Nanobody design against an actinomycete YCII-related domain protein

Target, a YCII-related domain-containing protein from Actinomycetes: MAEYFLVTQIPGPAWDESRPRREQDGWDEHATFVDGLVNEGVVVFGGPVGDPDFGPALLVFHAENETEIRRCLAGDPWMETILIIEGIQPWSIWVGTPPG

Starting binder, a 124-residue nanobody: QVQLQQSGGGLVQAGGSLRLSCAASGRTDSIRVIGWFRQAPGKEREFVGGIFLIADITTYADSVRGRFTISRDDAKATVYLQMNSLKPEDTAVYYCATNTNYLGYKRPSRYDIWGQGTQVTVSS

Structure prediction before any mutation:
Amino acid sequence: MAEYFLVTQIPGPAWDESRPRREQDGWDEHATFVDGLVNEGVVVFGGPVGDPDFGPALLVFHAENETEIRRCLAGDPWMETILIIEGIQPWSIWVGTPPG
Amino acid sequence: QVQLQQSGGGLVQAGGSLRLSCAASGRTDSIRVIGWFRQAPGKEREFVGGIFLIADITTYADSVRGRFTISRDDAKATVYLQMNSLKPEDTAVYYCATNTNYLGYKRPSRYDIWGQGTQVTVSS
């Protein structure tokens, strides 16, 4: 049964600190990949937290478990180079309704 | 507080190998990156390599890529720098350092806690 997860990603070893998020190598490929996860219904929504140029990214997943999330993200050309996963936490929604 | 204790080093002939150790103690759960740096006489400290602990991802300076390897032993809270195919230009004092912030991990100024330094001397 699919559940909601909070997935936090932080800049990794290939992140060029002199350039903002959308100027990192392969931004277009990364953005297209994440849009694909949204279109598949695996990612509900997400984006940078705090500083949109240099801050961590938060993605809300609707998935069966952490293993599936890591498998999905392994296809991102930025994974383990420009971004790395900081955490994956189950998220119980007690108030409000998820967008979409 | 975190403390870093280094060990290893010494004199070796060109082509030889050495392994340096960096043992962390204290409050180690906040450590994000362990970086290795070196400083030859009259030169700035330069980045050698590092490990992002949360993802076990290593990265290396071009000058050592393929010759140096970083590994870790979580049970001992220790990070190792294995140095192979050593050259006279690798002669330097080697330092490990820790960074709670992952941005700027190649810059010595971004590191708060440093090991005491270990001399590595490579003779021809």

The site spans target strand residues I10, P11, I84, I85 and E86 and loop residues G12, P13, E17, F54, G55, P56 and E80. All structures and binding outcomes here are computed, not measured. Numbering runs sequentially along each chain, without an antibody scheme, and all changes are in the binder. Each candidate is built on and compared with the reference, the best design so far. Initially that is the starting nanobody, which has no reliable placement on the target.

1. Y102->D/L103->Y/G104->T/Y105->R rewrites a stretch of CDR3 whose original contacts are unknown. Following these changes, the complex shows impaired predicted binding. The candidate finds no dependable pose either, so contacts cannot explain the decline.

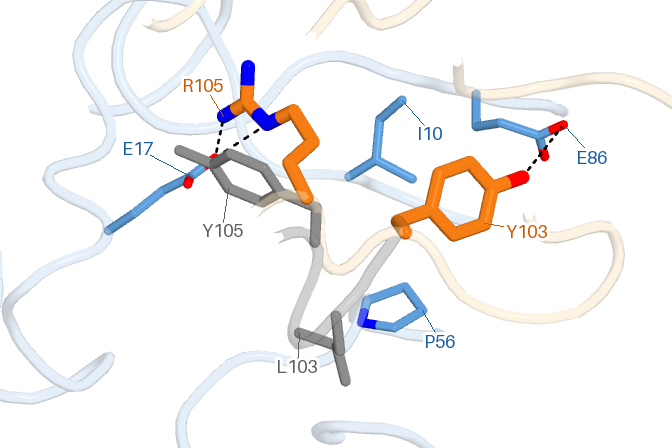
L103->Y and Y105->R near target I10, E17, P56 and E86, with the designs superimposed, old side chains gray, new ones orange and target residues blue. Dashes in these pictures mark polar contacts in a single prediction; some don't hold up in repeat predictions, and the text doesn't count them.

2. I54->K/Y105->T/R107->M adds a positive charge to CDR2 and removes a ring and a charge from CDR3, at positions with no established partners. These changes decrease predicted affinity. Placement remains uncertain, and no single change can be blamed.

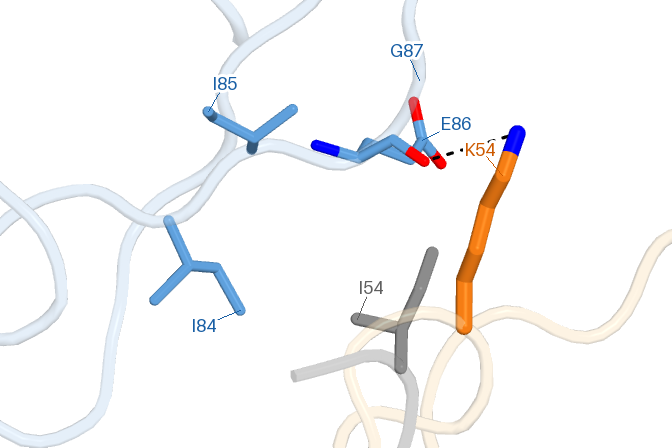
I54->K beside target I84, I85, E86 and G87.

3. I57->V/Y102->F/Y105->R shortens a CDR2 side chain and replaces two CDR3 tyrosines, again without known contacts. The variant's modeled engagement with the target fades. No convincing pose emerges to show why.

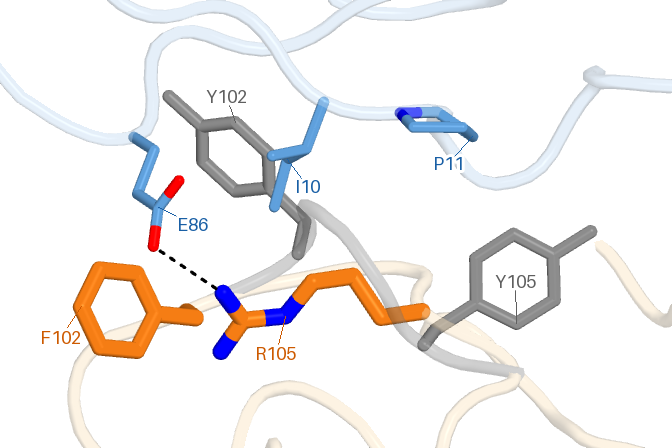
Y102->F and Y105->R near target I10, P11 and E86, with the designs superimposed.

4. R32->H/L103->E/Y105->N alters CDR1 and makes CDR3 more polar, at residues whose partners are undefined. Once these changes are introduced, the nanobody becomes a weaker predicted binder and still lacks a settled position. The shift toward negative charge may suit this glutamate-bearing site poorly.

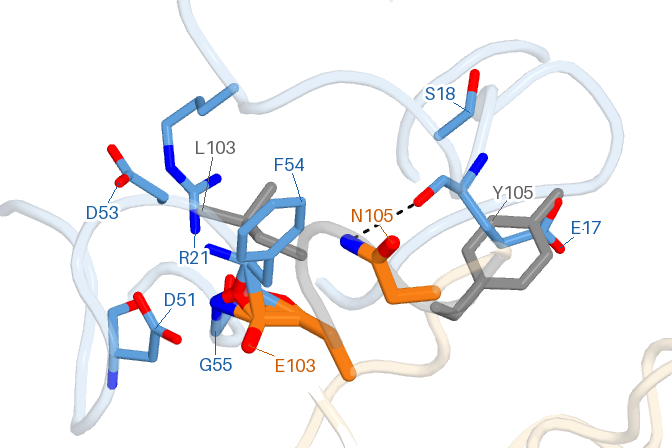
L103->E and Y105->N near target E17, R21, D51, D53 and F54, with the designs superimposed.

5. I54->V/R110->K trims a CDR2 side chain by one carbon and swaps one basic CDR3 residue for another. Neither original has an assignable contact. The complex shows improved predicted binding, and this candidate becomes the reference. A defined pose now appears, with binder V54 against target E86 and K110 making no lasting contact. Valine may fit better beside the glutamate's carbon chain, although the two changes are not tested separately.

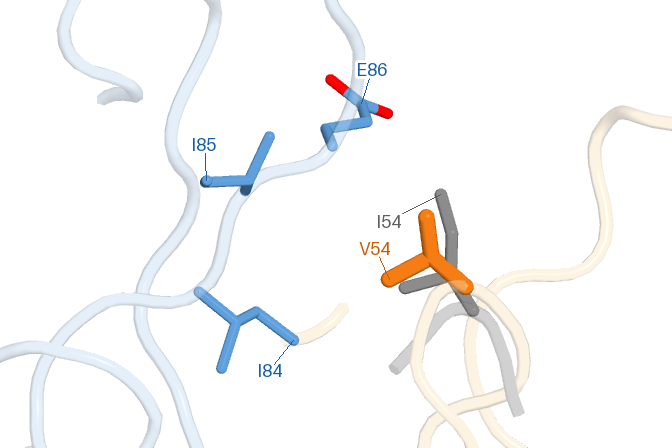
I54->V beside target I84, I85 and E86.

6. V33->I/L103->Y enlarges a CDR1 residue with no consistent target contact and a CDR3 leucine that rests on target P11 and F54. The pair sharply decreases predicted affinity, and the defined pose is lost. A ring could in principle pack against proline and phenylalanine, so the contacts offer no clear explanation.

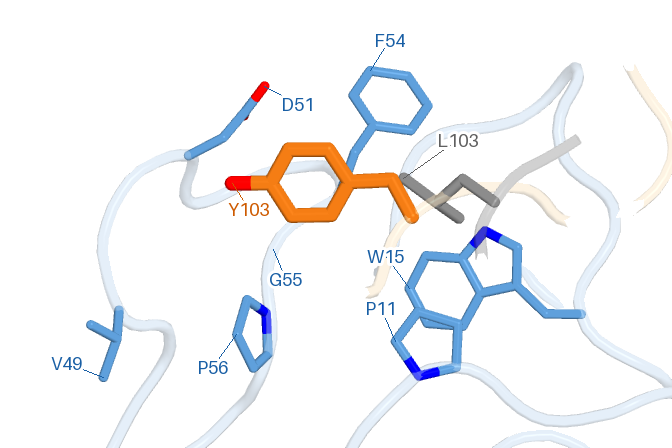
L103->Y among target P11, W15, F54, G55 and P56.

7. R32->K/F52->Y/L103->Y touches all three CDRs. R32 forms a salt bridge with target E86, F52 lies against target G12, P13 and I84, and L103 meets target P11 and F54. Modeled engagement fades steeply, leaving no reliable pose. The changes at 32 and 52 preserve charge and ring respectively, so suspicion falls on L103->Y in this background, though it is not isolated.

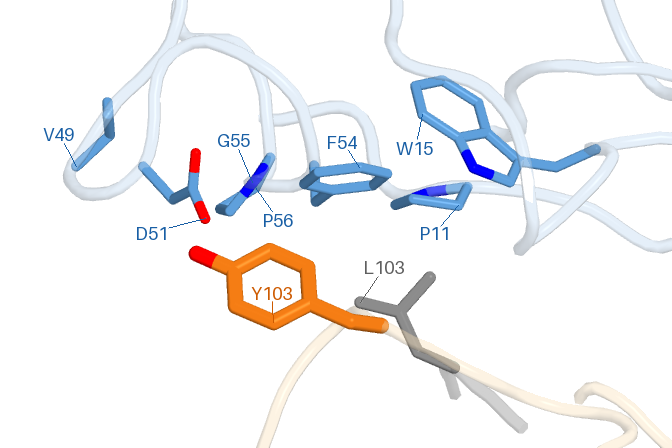
L103->Y near target P11, W15, V49, D51 and F54.

8. F52->Y/L103->Y adds a hydroxyl to the ring covering target G12, P13 and I84 and replaces the leucine on target P11 and F54. The nanobody becomes a much weaker predicted binder, with no settled placement. Keeping R32 does not rescue the pair, so R32->K is not needed for the loss in candidate 7.

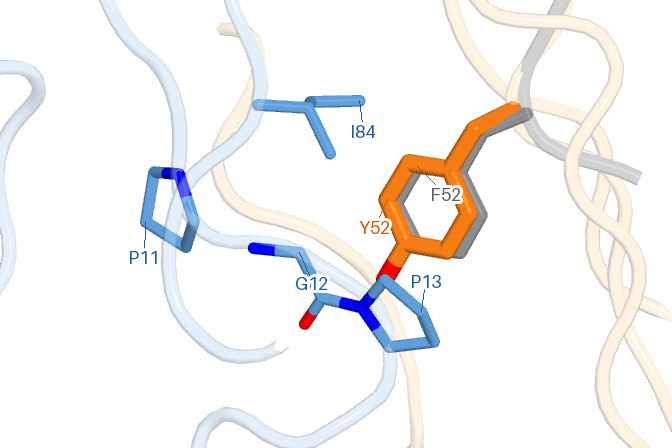
F52->Y against target P11, G12, P13 and I84.

9. F52->T/T59->M changes the CDR2 ring on target G12, P13 and I84 and the threonine that also touches target P13. Predicted binding is severely impaired, and the pose becomes uncertain. Threonine probably cannot cover the flat glycine–proline surface as a ring does, while the longer methionine may crowd the proline.

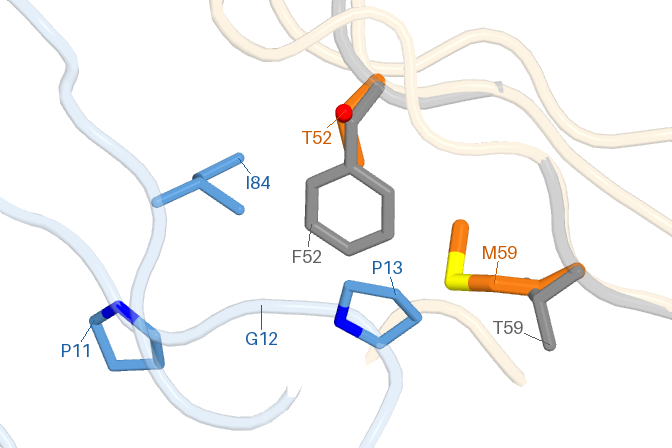
F52->T and T59->M near target P11, G12, P13 and I84, superimposed on the reference pose.

10. R32->H/I57->A/L103->A/R107->K alters the salt bridges from R32 to target E86 and from R107 to target E17. It also shortens I57, which contacts target P13, E80 and I84, and L103, which contacts target P11 and F54. Predicted affinity decreases greatly, and no dependable pose survives. The alanines give up nonpolar surface and histidine is mostly uncharged at neutral pH, so several anchors probably weaken together.

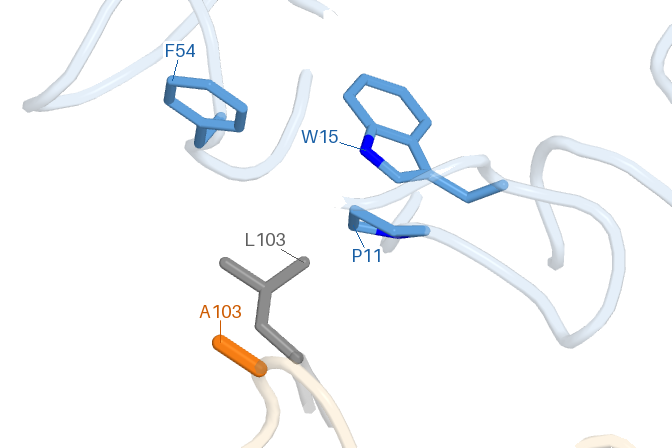
L103->A facing target P11, W15 and F54, superimposed on the reference pose.

11. T59->V/Y105->N/R107->K changes three residues along one target loop. T59 and Y105 both lean on target P13, Y105 also hydrogen-bonds to its backbone, and R107 pairs with target E17. Modeled engagement drops markedly, with no secure placement. Asparagine likely lacks the reach and flat face that let tyrosine do both jobs, though the other changes may contribute.

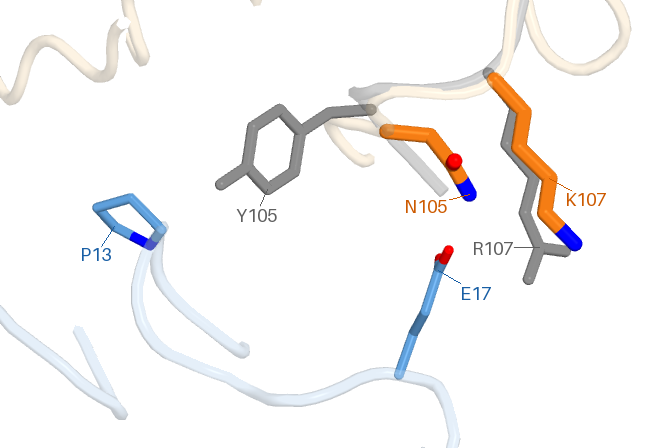
Y105->N and R107->K near target P13 and E17, superimposed on the reference pose.

12. T59->I/L103->F/R107->N replaces the threonine on target P13, the leucine on target P11 and F54, and the arginine paired with target E17. The result is a far weaker predicted binder without a defined pose. Short, neutral asparagine cannot form the salt bridge, a plausible cost that cannot be separated from the added bulk at 59 and 103.

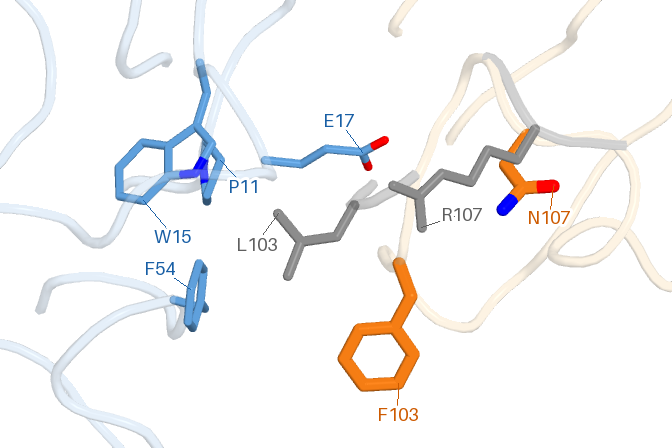
L103->F and R107->N near target P11, W15, E17 and F54, superimposed on the reference pose.

13. F52->L/V54->I/I57->F/T59->F remodels CDR2. F52, I57 and T59 converge on target P13, with F52 also reaching target G12 and I84, and I57 reaching target E80 and I84. Binder V54 sits on target E86. The complex shows badly impaired predicted binding and loses its pose. Moving aromatic bulk from 52 to 57 and 59 probably spoils the fit around the proline, and position 54 also reverts to its starting residue.

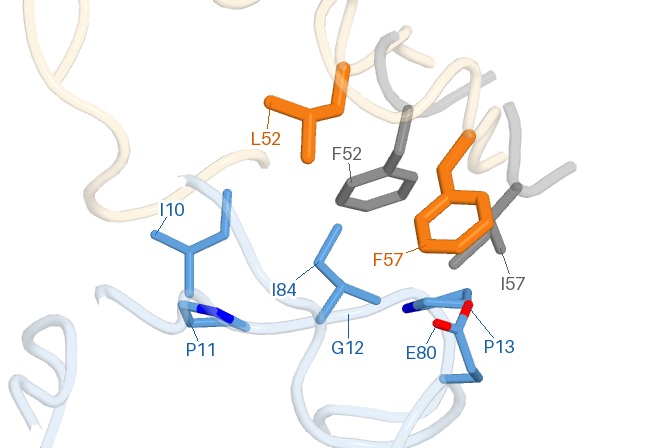
I57->F and F52->L around target G12, P13, E80 and I84.

14. F52->Y/L103->F/Y105->E changes the ring on target G12, P13 and I84, the leucine on target P11 and F54, and the tyrosine that packs against and hydrogen-bonds to target P13. Predicted affinity falls steeply, with no trustworthy pose. Glutamate at 105 removes the ring and brings negative charge toward the loop carrying target E17, which may be unfavorable.

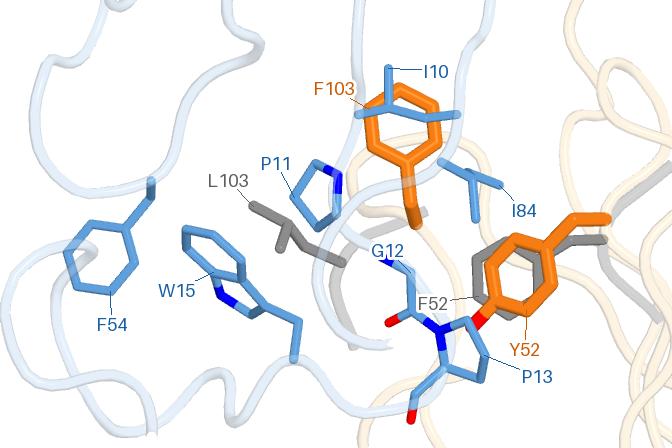
F52->Y and L103->F near target P11, G12, P13, W15, F54 and I84.

15. R32->Q/F52->Y/Y102->N/Y105->F alters the salt bridge to target E86 and three rings: F52 on target G12, P13 and I84, Y102 on target I10 and P11, and Y105 on target P13. Modeled engagement fades greatly, and placement is unresolved. The candidate gives up a charge at 32, a packing surface at 102 and a hydrogen-bonding hydroxyl at 105, any of which could matter.

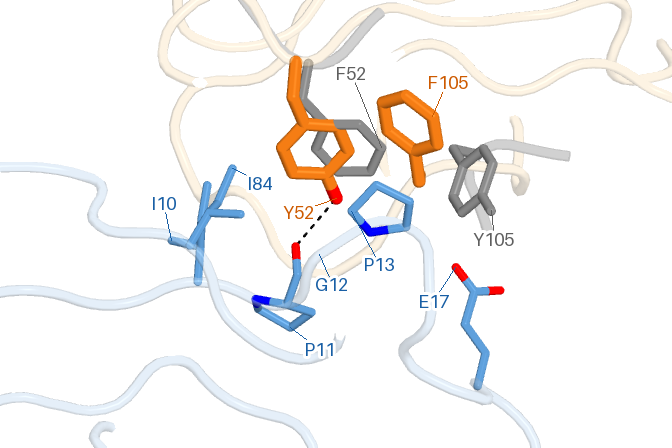
F52->Y and Y105->F near target G12, P13, E17 and I84.

16. R32->K/F52->Y/N99->L changes the partner of target E86, the ring on target G12, P13 and I84, and a CDR3 asparagine with no persistent target contact. The nanobody becomes a tighter predicted binder, and all three changes enter the reference. K32 keeps the salt bridge, Y52 keeps the same packing, and the unchanged L103 gains contact with target E17. L99 makes no steady contact but may help position CDR3, although none of the changes is isolated. Candidate 7 shares R32->K/F52->Y, so its loss likely reflects tyrosine at 103, asparagine at 99, or both.

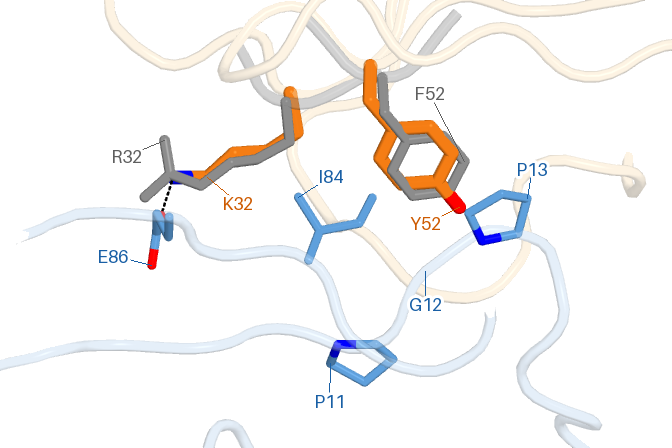
F52->Y and R32->K near target P11, G12, P13, I84 and E86.

17. L103->P/G104->T changes the leucine now touching target P11, W15, E17 and F54 and the glycine whose backbone hydrogen-bonds to target E17. Predicted binding is strongly impaired, and the pose is no longer defined. Proline and threonine both restrict the backbone, so the loop probably cannot hold the shape these contacts require.

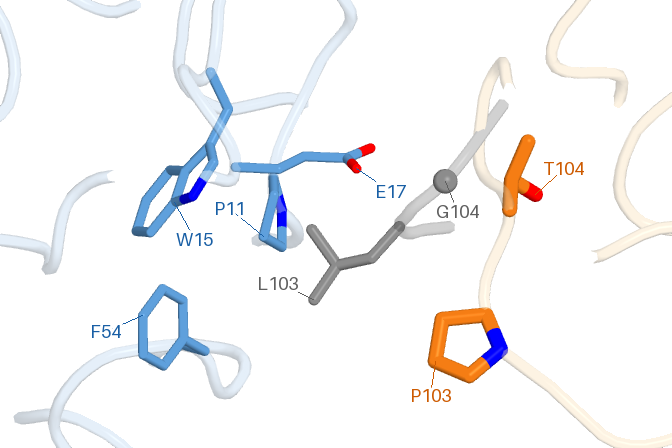
L103->P and G104->T near target P11, W15, E17 and F54, superimposed on the reference pose.

18. V33->I/T100->N/N101->S/L103->Y changes three residues without stable target contacts, plus the leucine on target P11, W15, E17 and F54. Predicted affinity increases, and the candidate becomes the reference. Y103 packs against target P11 and hydrogen-bonds to the backbone of target F54. It gives up the contacts with target W15 and E17, and binder Y102 leaves target P11. I33, N100 and S101 still make no steady contact. Since V33->I/L103->Y loses heavily in candidate 6, the pair evidently depends on its surroundings, perhaps because residues 99–101 now orient the loop differently.

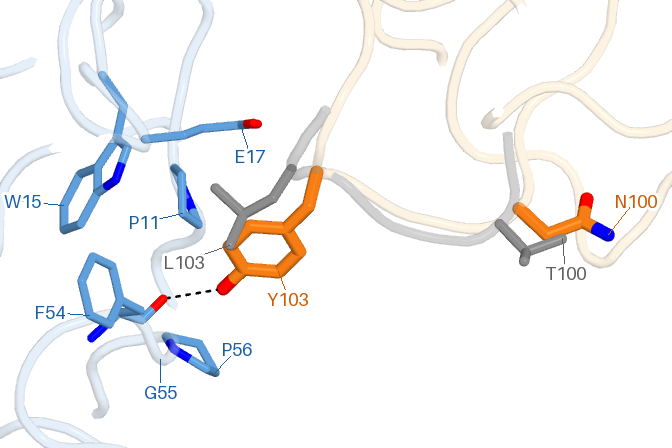
L103->Y and T100->N with target P11, W15, E17, F54, G55 and P56.

Candidate 18 is the best design overall, carrying R32->K/V33->I/F52->Y/I54->V/N99->L/T100->N/N101->S/L103->Y/R110->K. Its predicted binding is far better than that of the start, though the modeled interface is only moderately certain.

Final sequence: QVQLQQSGGGLVQAGGSLRLSCAASGRTDSIKIIGWFRQAPGKEREFVGGIYLVADITTYADSVRGRFTISRDDAKATVYLQMNSLKPEDTAVYYCATLNSYYGYKRPSKYDIWGQGTQVTVSS

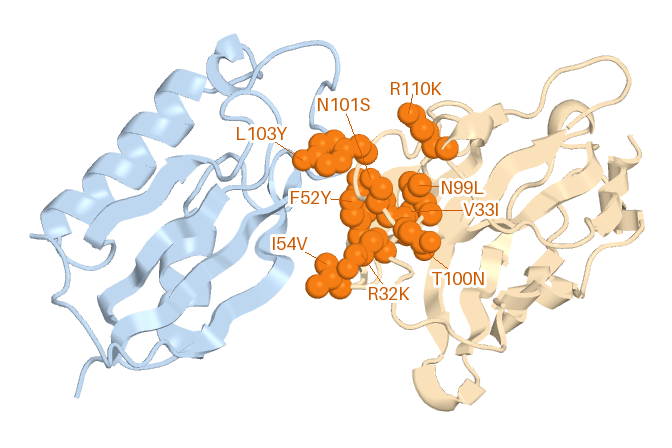
The whole final complex, with the target pale blue, the binder pale orange and side chains that differ from the start shown as orange spheres.

The predictions favor a binder that surrounds target P13 and covers the neighboring strands. In CDR2, that means an aromatic ring at 52 over target I10, G12, P13 and I84, and compact branched residues around it: V54 on target E86, I57 on target P13, E80 and I84, and T59 on target P13.

In CDR3, they favor tyrosines that both pack and hydrogen-bond. Y102 meets target I10 and bonds to target E86, Y103 meets target P11 and bonds to the backbone of target F54, and Y105 does both at target P13. Target E17 is held by the backbone of G104 and a salt bridge from R107. Every improved design also keeps a basic residue at 32, although its bridge to target E86 is absent from the final contacts.

The predictions disfavor combinations that remove the rings at 52, 102 or 105, enlarge 57 or 59, stiffen 103–104, add acidic residues to CDR3 or replace R107. These cautions all come from grouped changes. Tyrosine at 103 is favored only alongside the altered residues at 99–101, so it is best judged together with the loop that presents it.